A nanobody against a Pseudomonadaceae adenylate cyclase

Our target is an adenylate cyclase from the Pseudomonadaceae, or possibly one domain of it. The site is mostly helical and mixes hydrophobic side chains with positively charged ones.

Here is the target sequence: MQNAVEIQLQLPKPVAEALLTSLREELRQGLQLHWYDDRYRTVPAGLRSGRILTDYPALAGHKRTIGALQAALTAAQ

And here is our starting binder, a nanobody: QVQLVESGGGMVQPGGSLRLSCAASGFTDDLDPMSWVRRAPGKGPEWVSTIIDFIDATYYADSVKGRFTISRDNAKNTLYLQMNSLKPEDTALYYCARITFDNDSGTLEIHWGQGTQVTVSS

Co-folded model of the target and the binder:
């Protein structure tokens, strides 16, 4: 039922760092764009980001990819 | 394995101050909302404060506004609660909570620490 895609990449360290920075900024901007919408304004703040991520799978994808890049960069040094 | 460990609780007199800490480890990023929740003896959980660092936002329960300050040090992966002008009503077990989004299930998960006891009494 669930379809999952596995991706394995090798990136030069500076490229991975630049990508991480870009993805973090895009996620922040995406969450801020929706933060005060009427749909989310009444959602308790601690739950609001999760509600937005449920509605916008691309933002959820950004968060997952940020986590993977952070872990890989930590492991590399 | 994810872990949240609270510290800094203790016994203080009314009007006193304490700073609680919550050390986080095992989390994949620093983007999750973090909260303090307290449980007084014989009562249910009461939300105290939430920080959403990535949008520079903090939120407080009315009962603690002006007295408590939530903050986060991302370099140390540590959440803080500065508590001033403490009252007997603030006596409780204080928990750190982190709310994560599970991409696989599409659901929220709440991770809790073990709690640290704050007792305000003469």
């Amino acid at each position: 039922m669930q379809n999952a895609v596995e991706i394995q990449l090798q990136l030069p360290k500076p490229v991975a760092e630049a990508l991480l920075t870009s993805l973090r900024e895009e996620l922040r901007q995406g969450l801020q764009l929706h933060w005060y919408d009427d749909r989310y304004r009444t959602v308790p703040a601690g739950l609001r980001s999760g509600r937005i991520l449920t509605d916008y799978p691309a933002l959820a994808g950004h968060k997952r990819t940020i986590g993977a890049l952070q872990a890989a960069l930590t492991a590399a040094q | 394995q994810v872990q949240l460990v609270e510290s800094g609780g203790g016994m203080v007199q009314p009007g006193g101050s304490l700073r609680l800490s919550c050390a986080a480890s095992g989390f994949t990023d620093d983007l999750d909302p973090m909260s303090w929740v307290r449980r007084a003896p014989g009562k249910g959980p009461e939300w105290v404060s939430t920080i959403i660092d990535f949008i520079d936002a903090t939120y407080y329960a009315d009962s603690v506004k002006g007295r408590f300050t939530i903050s986060r040090d991302n370099a140390k992966n540590t959440l803080y609660l500065q508590m001033n002008s403490l009252k007997p009503e603030d006596t409780a077990l204080y928990y750190c909570a982190r709310i994560t989004f599970d991409n696989d299930s599409g659901t929220l998960e709440i991770h809790w620490g073990q709690g640290t006891q704050v007792t305000v009494s003469s």

Numbering is sequential along each chain, with no antibody scheme. Every effect comes from comparing predicted complexes, so structures and outcomes alike are computed, not measured. Each variant is built on, and compared with, the best design so far, which I call the reference.

We begin in the binder's CDR3 loop. The modeled complex suggests that leucine in place of Phe101 loosens binding. In the reference, the ring rests against the target's Leu53, Thr54 and Ala60. With leucine, the binder cannot be placed reliably, so we can only infer that a smaller side chain fills this patch less well.

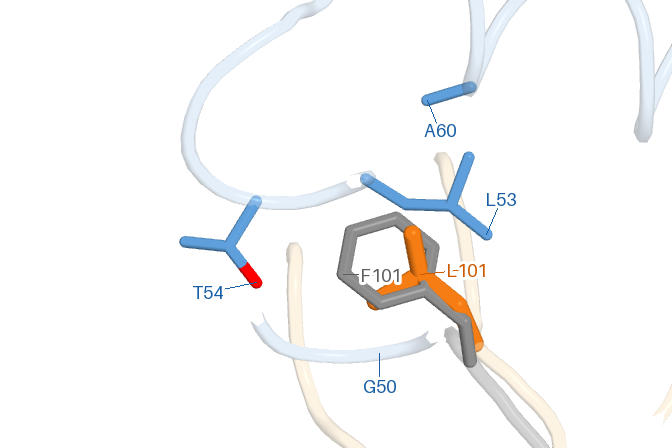
Leucine (orange) in place of Phe101 (gray), with target Gly50, Leu53, Thr54 and Ala60 in blue. Here and below, any dashes link polar atoms that lie close in one sampled model; the discussion ignores those that don't recur across predictions.

Now, when it comes to arginine in place of Asp29, in CDR1, predicted binding gets much worse. The aspartate forms a salt bridge with the target's Lys63. The variant has no dependable pose, but putting a positive charge beside that lysine is a likely problem.

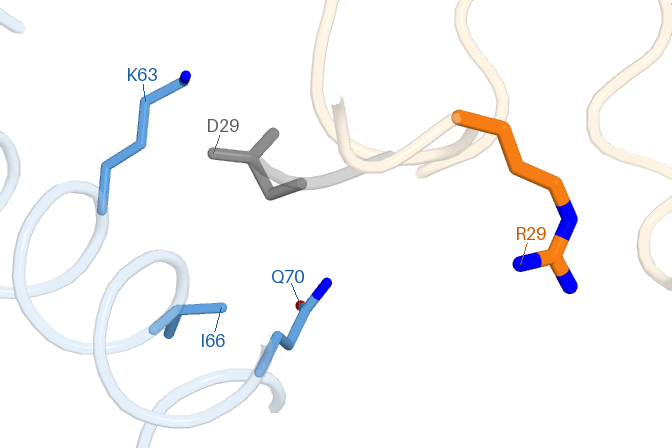
Arginine in place of Asp29, laid onto the earlier design's pose, with target Lys63, Ile66 and Gln70.

If glutamine is engineered in place of Leu108, in CDR3, the target is expected to find this binder a much tighter partner. Leucine lies against the target's Leu47 and Gly50. Glutamine keeps those contacts and adds a hydrogen bond to the backbone of Leu47, so its amide probably satisfies a polar group that leucine could not. This becomes the reference.

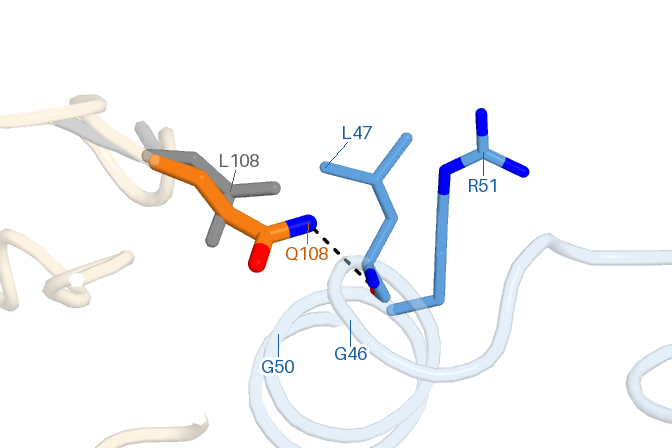
Glutamine in place of Leu108, with target Gly46, Leu47, Gly50 and Arg51.

Over in CDR2, the model suggests that isoleucine in place of Phe54, with tyrosine in place of Ile55, loosens binding greatly. Phe54 covers the target's Arg24, Leu27, Arg28 and Leu31, while Ile55 meets its Arg28, Leu31, Gln32 and Trp35. Reversing the order of aromatic and branched side chains may spoil that fit, though we have no trustworthy pose and cannot separate the mutations.

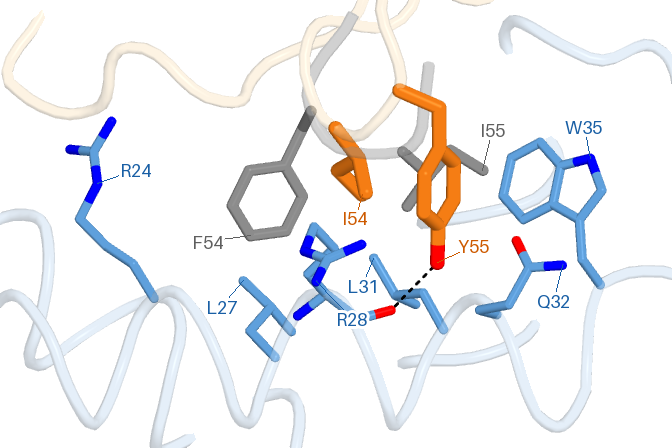
Isoleucine in place of Phe54 and tyrosine in place of Ile55, with target Arg24, Leu27, Arg28, Leu31, Gln32 and Trp35.

As for asparagine in place of Thr28 together with tryptophan in place of Asp29, predicted binding gets much worse. Position 28 of CDR1 only grazes the target with either residue. Tryptophan gives up the salt bridge to target Lys63 and finds no lasting contact in return, which makes it the likelier cause.

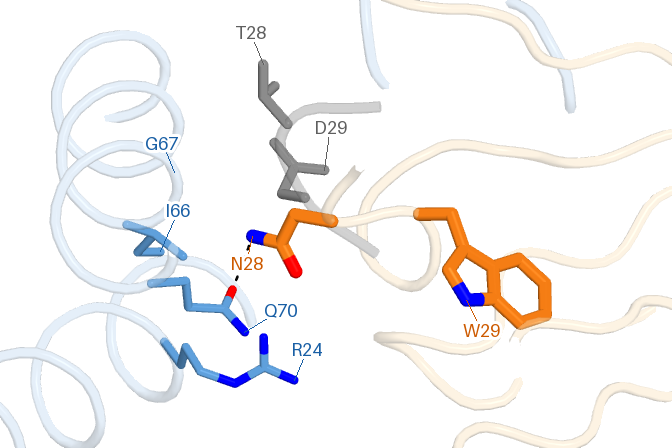
Asparagine in place of Thr28 and tryptophan in place of Asp29, the old binder laid onto the new pose, with target Arg24, Ile66, Gly67 and Gln70.

Put glutamate in place of Asp30 and aspartate in place of Phe101, and the target is predicted to find a far looser partner. In the reference, Asp30 of CDR1 pairs with target Arg24. The variant's placement is uncertain. A charge in the ring's largely nonpolar patch is plausibly costly, and the longer acid at 30 may contribute.

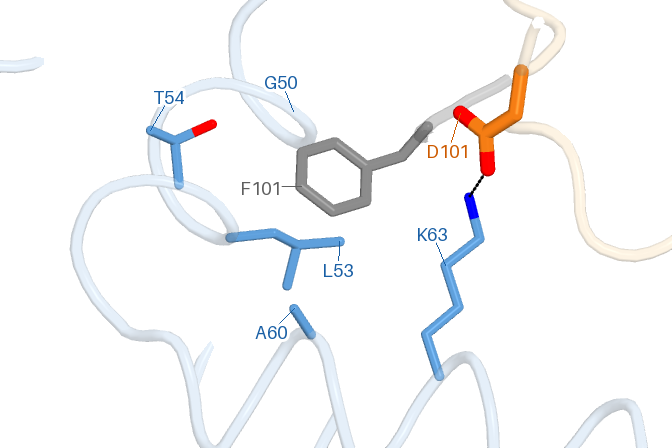
Aspartate in place of Phe101, with target Gly50, Leu53, Thr54, Ala60 and Lys63.

The modeled complex suggests that leucine in place of Phe101, now with threonine in place of Gly106, loosens binding sharply. Gly106, also in CDR3, makes a backbone hydrogen bond to target Thr54, and the new contacts cannot be read reliably. Leucine alone costs less, hinting that threonine adds harm, but that comparison uses an earlier reference.

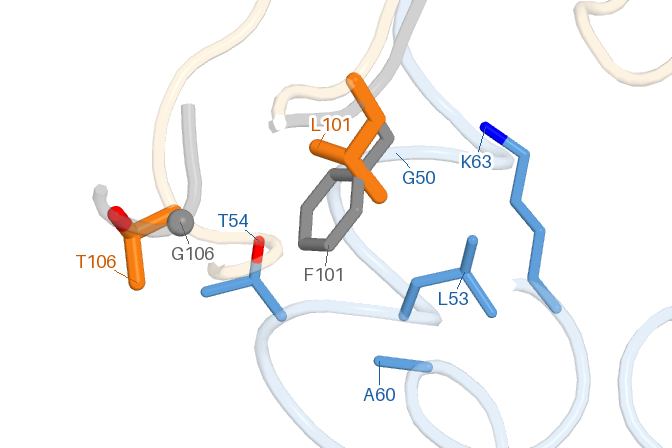
Leucine in place of Phe101 and threonine in place of Gly106, with target Leu53, Thr54 and Ala60.

When it comes to leucine in place of Gly106, predicted binding gets better. The backbone hydrogen bond to target Thr54 survives, and the binder's Phe101 now also reaches target Lys63. Leucine shows no new contact of its own, so it may act indirectly, by settling the loop. We carry it forward alongside Gln108.

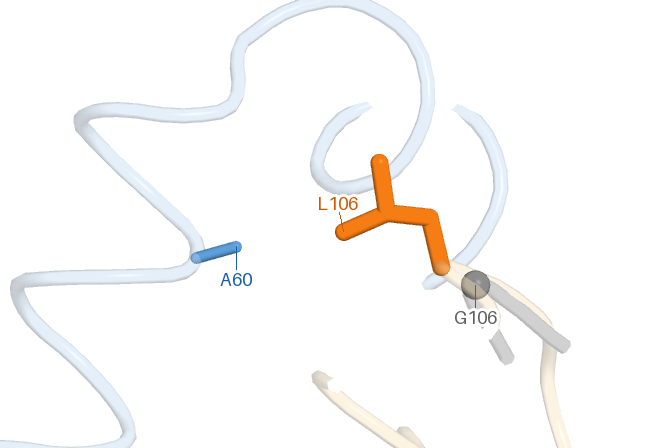
Leucine in place of Gly106, with target Ala60.

If we engineer isoleucine in place of the binder's Leu31 and threonine in place of Phe101, we get a much looser predicted partner. Residue 31, in CDR1, shifts from the target's Lys63 and Ile66 to its Leu27, Leu31 and Lys63. Threonine retains only Leu53 from the ring's patch. The binder's Asp29 and Asp32 lose their salt bridges to Lys63, while new ones form to target Arg24, Arg28 and Arg64, apparently without making up for the losses.

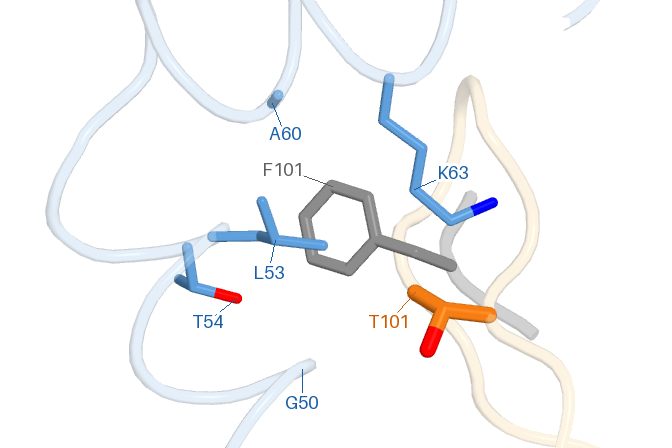
Threonine in place of Phe101, with target Gly50, Leu53, Thr54, Ala60 and Lys63.

The modeled complex suggests that leucine in place of Ala57, with valine in place of Ile99, tightens binding. In CDR2, alanine has no stable contact, whereas leucine reaches target Trp35. In CDR3, valine touches target Leu47 just as isoleucine does. The binder's Pro33 also picks up target Ser49, and its Ile110 picks up Leu47. Covering the tryptophan is an attractive explanation, but neither mutation is tested alone. Both join the reference.

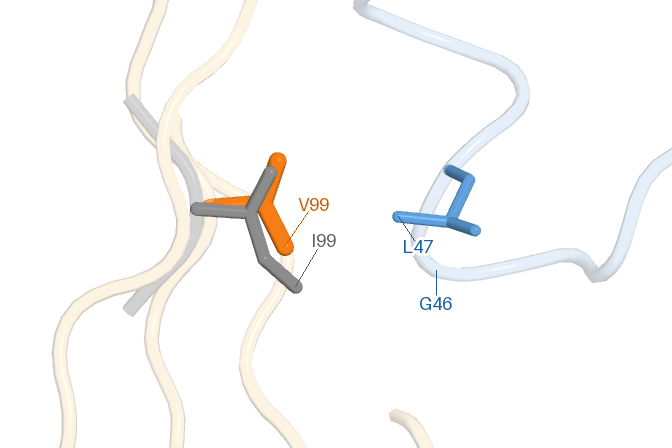
Valine in place of Ile99, with target Gly46 and Leu47.

With valine in place of Ile110, in CDR3, predicted binding stays about where it was. Isoleucine leans on target Leu47 and the shorter valine only brushes it, so this contact seems to matter little. The reference keeps isoleucine.

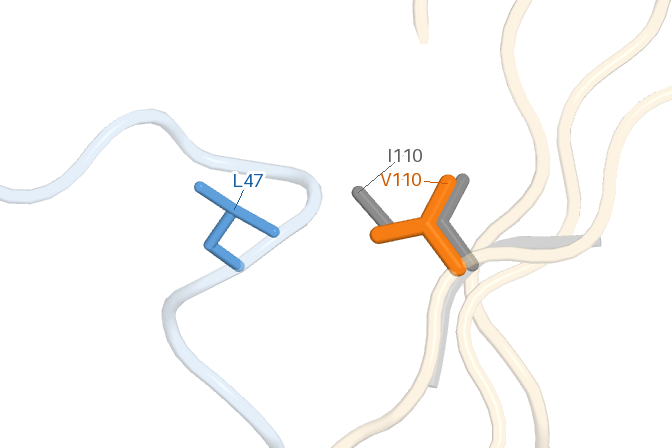
Valine in place of Ile110, with target Leu47.

If threonine goes in place of Asp29, the target is expected to find a looser partner. The neutral side chain loses the salt bridge to target Lys63 and makes no consistent contact. The binder's Pro33 and Phe101 also lose touch with target Ser49 and Lys63, respectively. Since even a small replacement hurts, the charge probably matters.

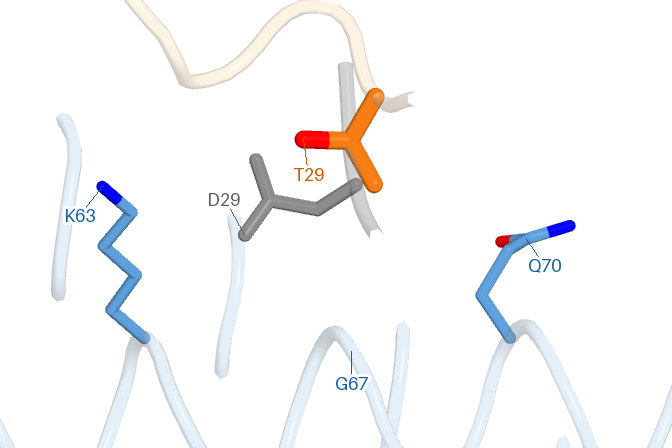
Threonine in place of Asp29, with target Lys63, Gly67 and Gln70.

The model suggests that leucine in place of Pro33, in CDR1, loosens binding a great deal. Proline sits against the target's Gly46 and Ser49, and leucine keeps only Gly46. The binder's Trp47 and Thr50 gain contacts nearby, but its Asp32 loses target Lys63, and its Ile52 and Tyr59 lose their packing and hydrogen bond to target Trp35. The bulkier residue may be tilting the binder.

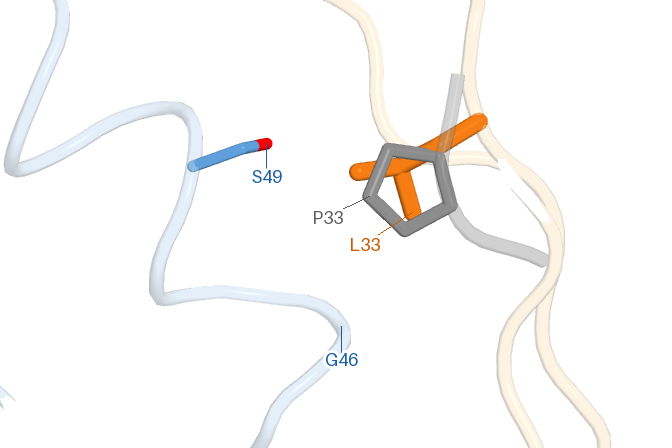
Leucine in place of Pro33, with target Gly46 and Ser49.

Now, for glutamate in place of Asp29 with valine in place of Phe101, predicted binding gets much worse. Glutamate preserves the salt bridge to target Lys63 and also touches Gly67. Valine, however, only skims target Gly50 and Leu53, and the binder's Gln108 loses a hydrogen bond to the Gly50 backbone, among other losses. The missing ring is the more probable cause.

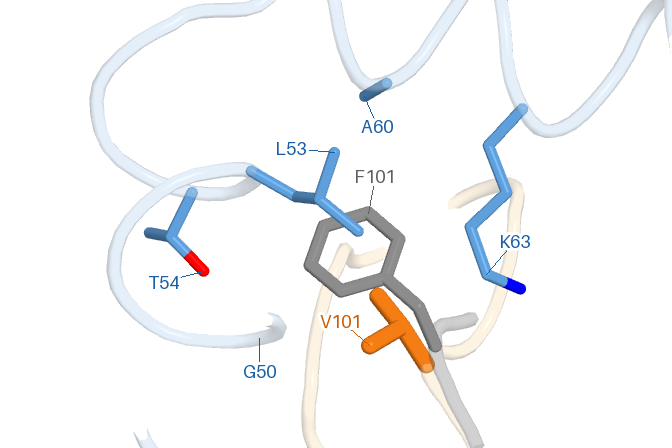
Valine in place of Phe101, with target Gly50, Leu53, Thr54, Ala60 and Lys63.

Engineer histidine in place of Thr50, in CDR2, and the binder is predicted to be a looser partner. Threonine touches target Ala45. Histidine spreads across Pro44, Ala45 and Gly46 and hydrogen-bonds to the Gly46 backbone, while the binder's Trp47 gains target Leu47. These added contacts do not explain the decline.

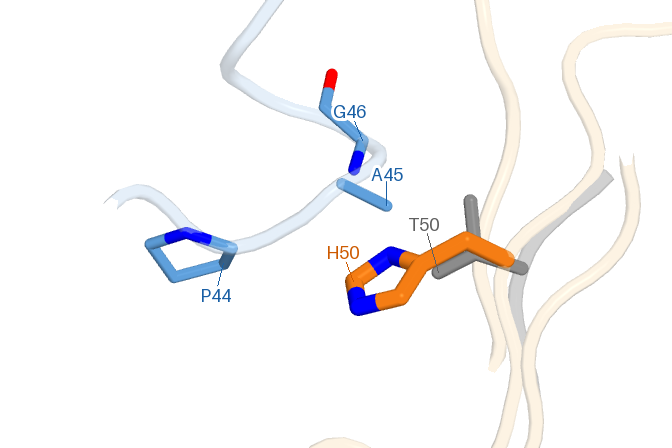
Histidine in place of Thr50, with target Pro44, Ala45 and Gly46.

The modeled complex suggests that tyrosine in place of Asp32, with valine in place of Tyr59, greatly loosens binding. Asp32 in CDR1 pairs with target Lys63, while Tyr59 in CDR2 hydrogen-bonds to target Trp35 and rests on Ala45. No convincing pose emerges, but the mutations remove a charge and a hydroxyl from those positions, and either loss could matter.

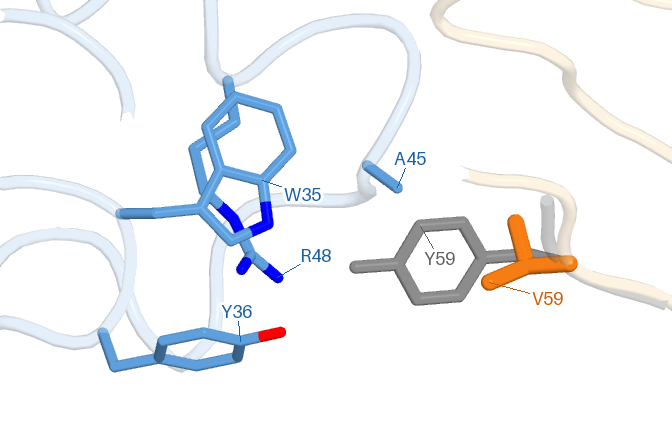
Valine in place of Tyr59, laid onto the earlier design's pose, with target Trp35, Tyr36, Ala45 and Arg48.

The best design overall therefore carries Leu57, Val99, Leu106 and Gln108. Its interface is modeled with confidence, and it is predicted to bind far better than the start.

Here is its sequence: QVQLVESGGGMVQPGGSLRLSCAASGFTDDLDPMSWVRRAPGKGPEWVSTIIDFIDLTYYADSVKGRFTISRDNAKNTLYLQMNSLKPEDTALYYCARVTFDNDSLTQEIHWGQGTQVTVSS

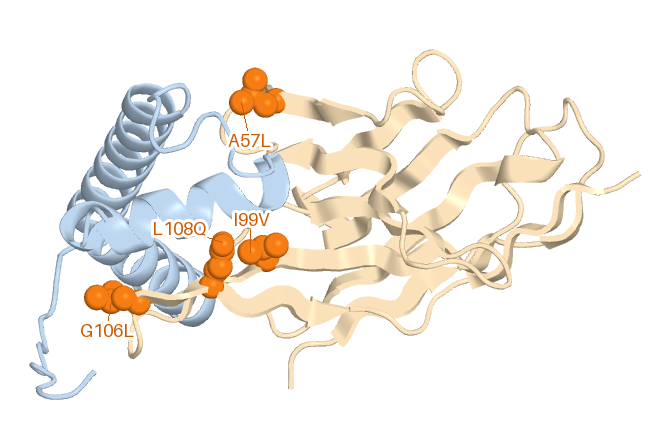
The final complex, with the target pale blue, the binder pale orange and side chains that differ from the start as orange spheres.

So what does this target want? In the binder's CDR3, the predictions favor phenylalanine at 101, against target Leu53, Thr54 and Ala60, supported by leucine at 106 and by a glutamine at 108 that bonds to the target's backbone. Position 110 accepts isoleucine or valine. In CDR1, they favor proline at 33 and aspartates facing the target's Lys63 and Arg24, with the clearest evidence at 29 and only paired mutations at 30 and 32.

In CDR2, they favor hydrophobic cover along the target helix leading to Trp35, supplied by Phe54, Ile55 and Tyr59, and by Leu57 in company with CDR3's Val99, although all of these are tested only in pairs. They argue against shrinking the side chain at 101, neutralizing or reversing the charge at 29, and adding bulk at 33 or 50, even when that bulk brings new contacts.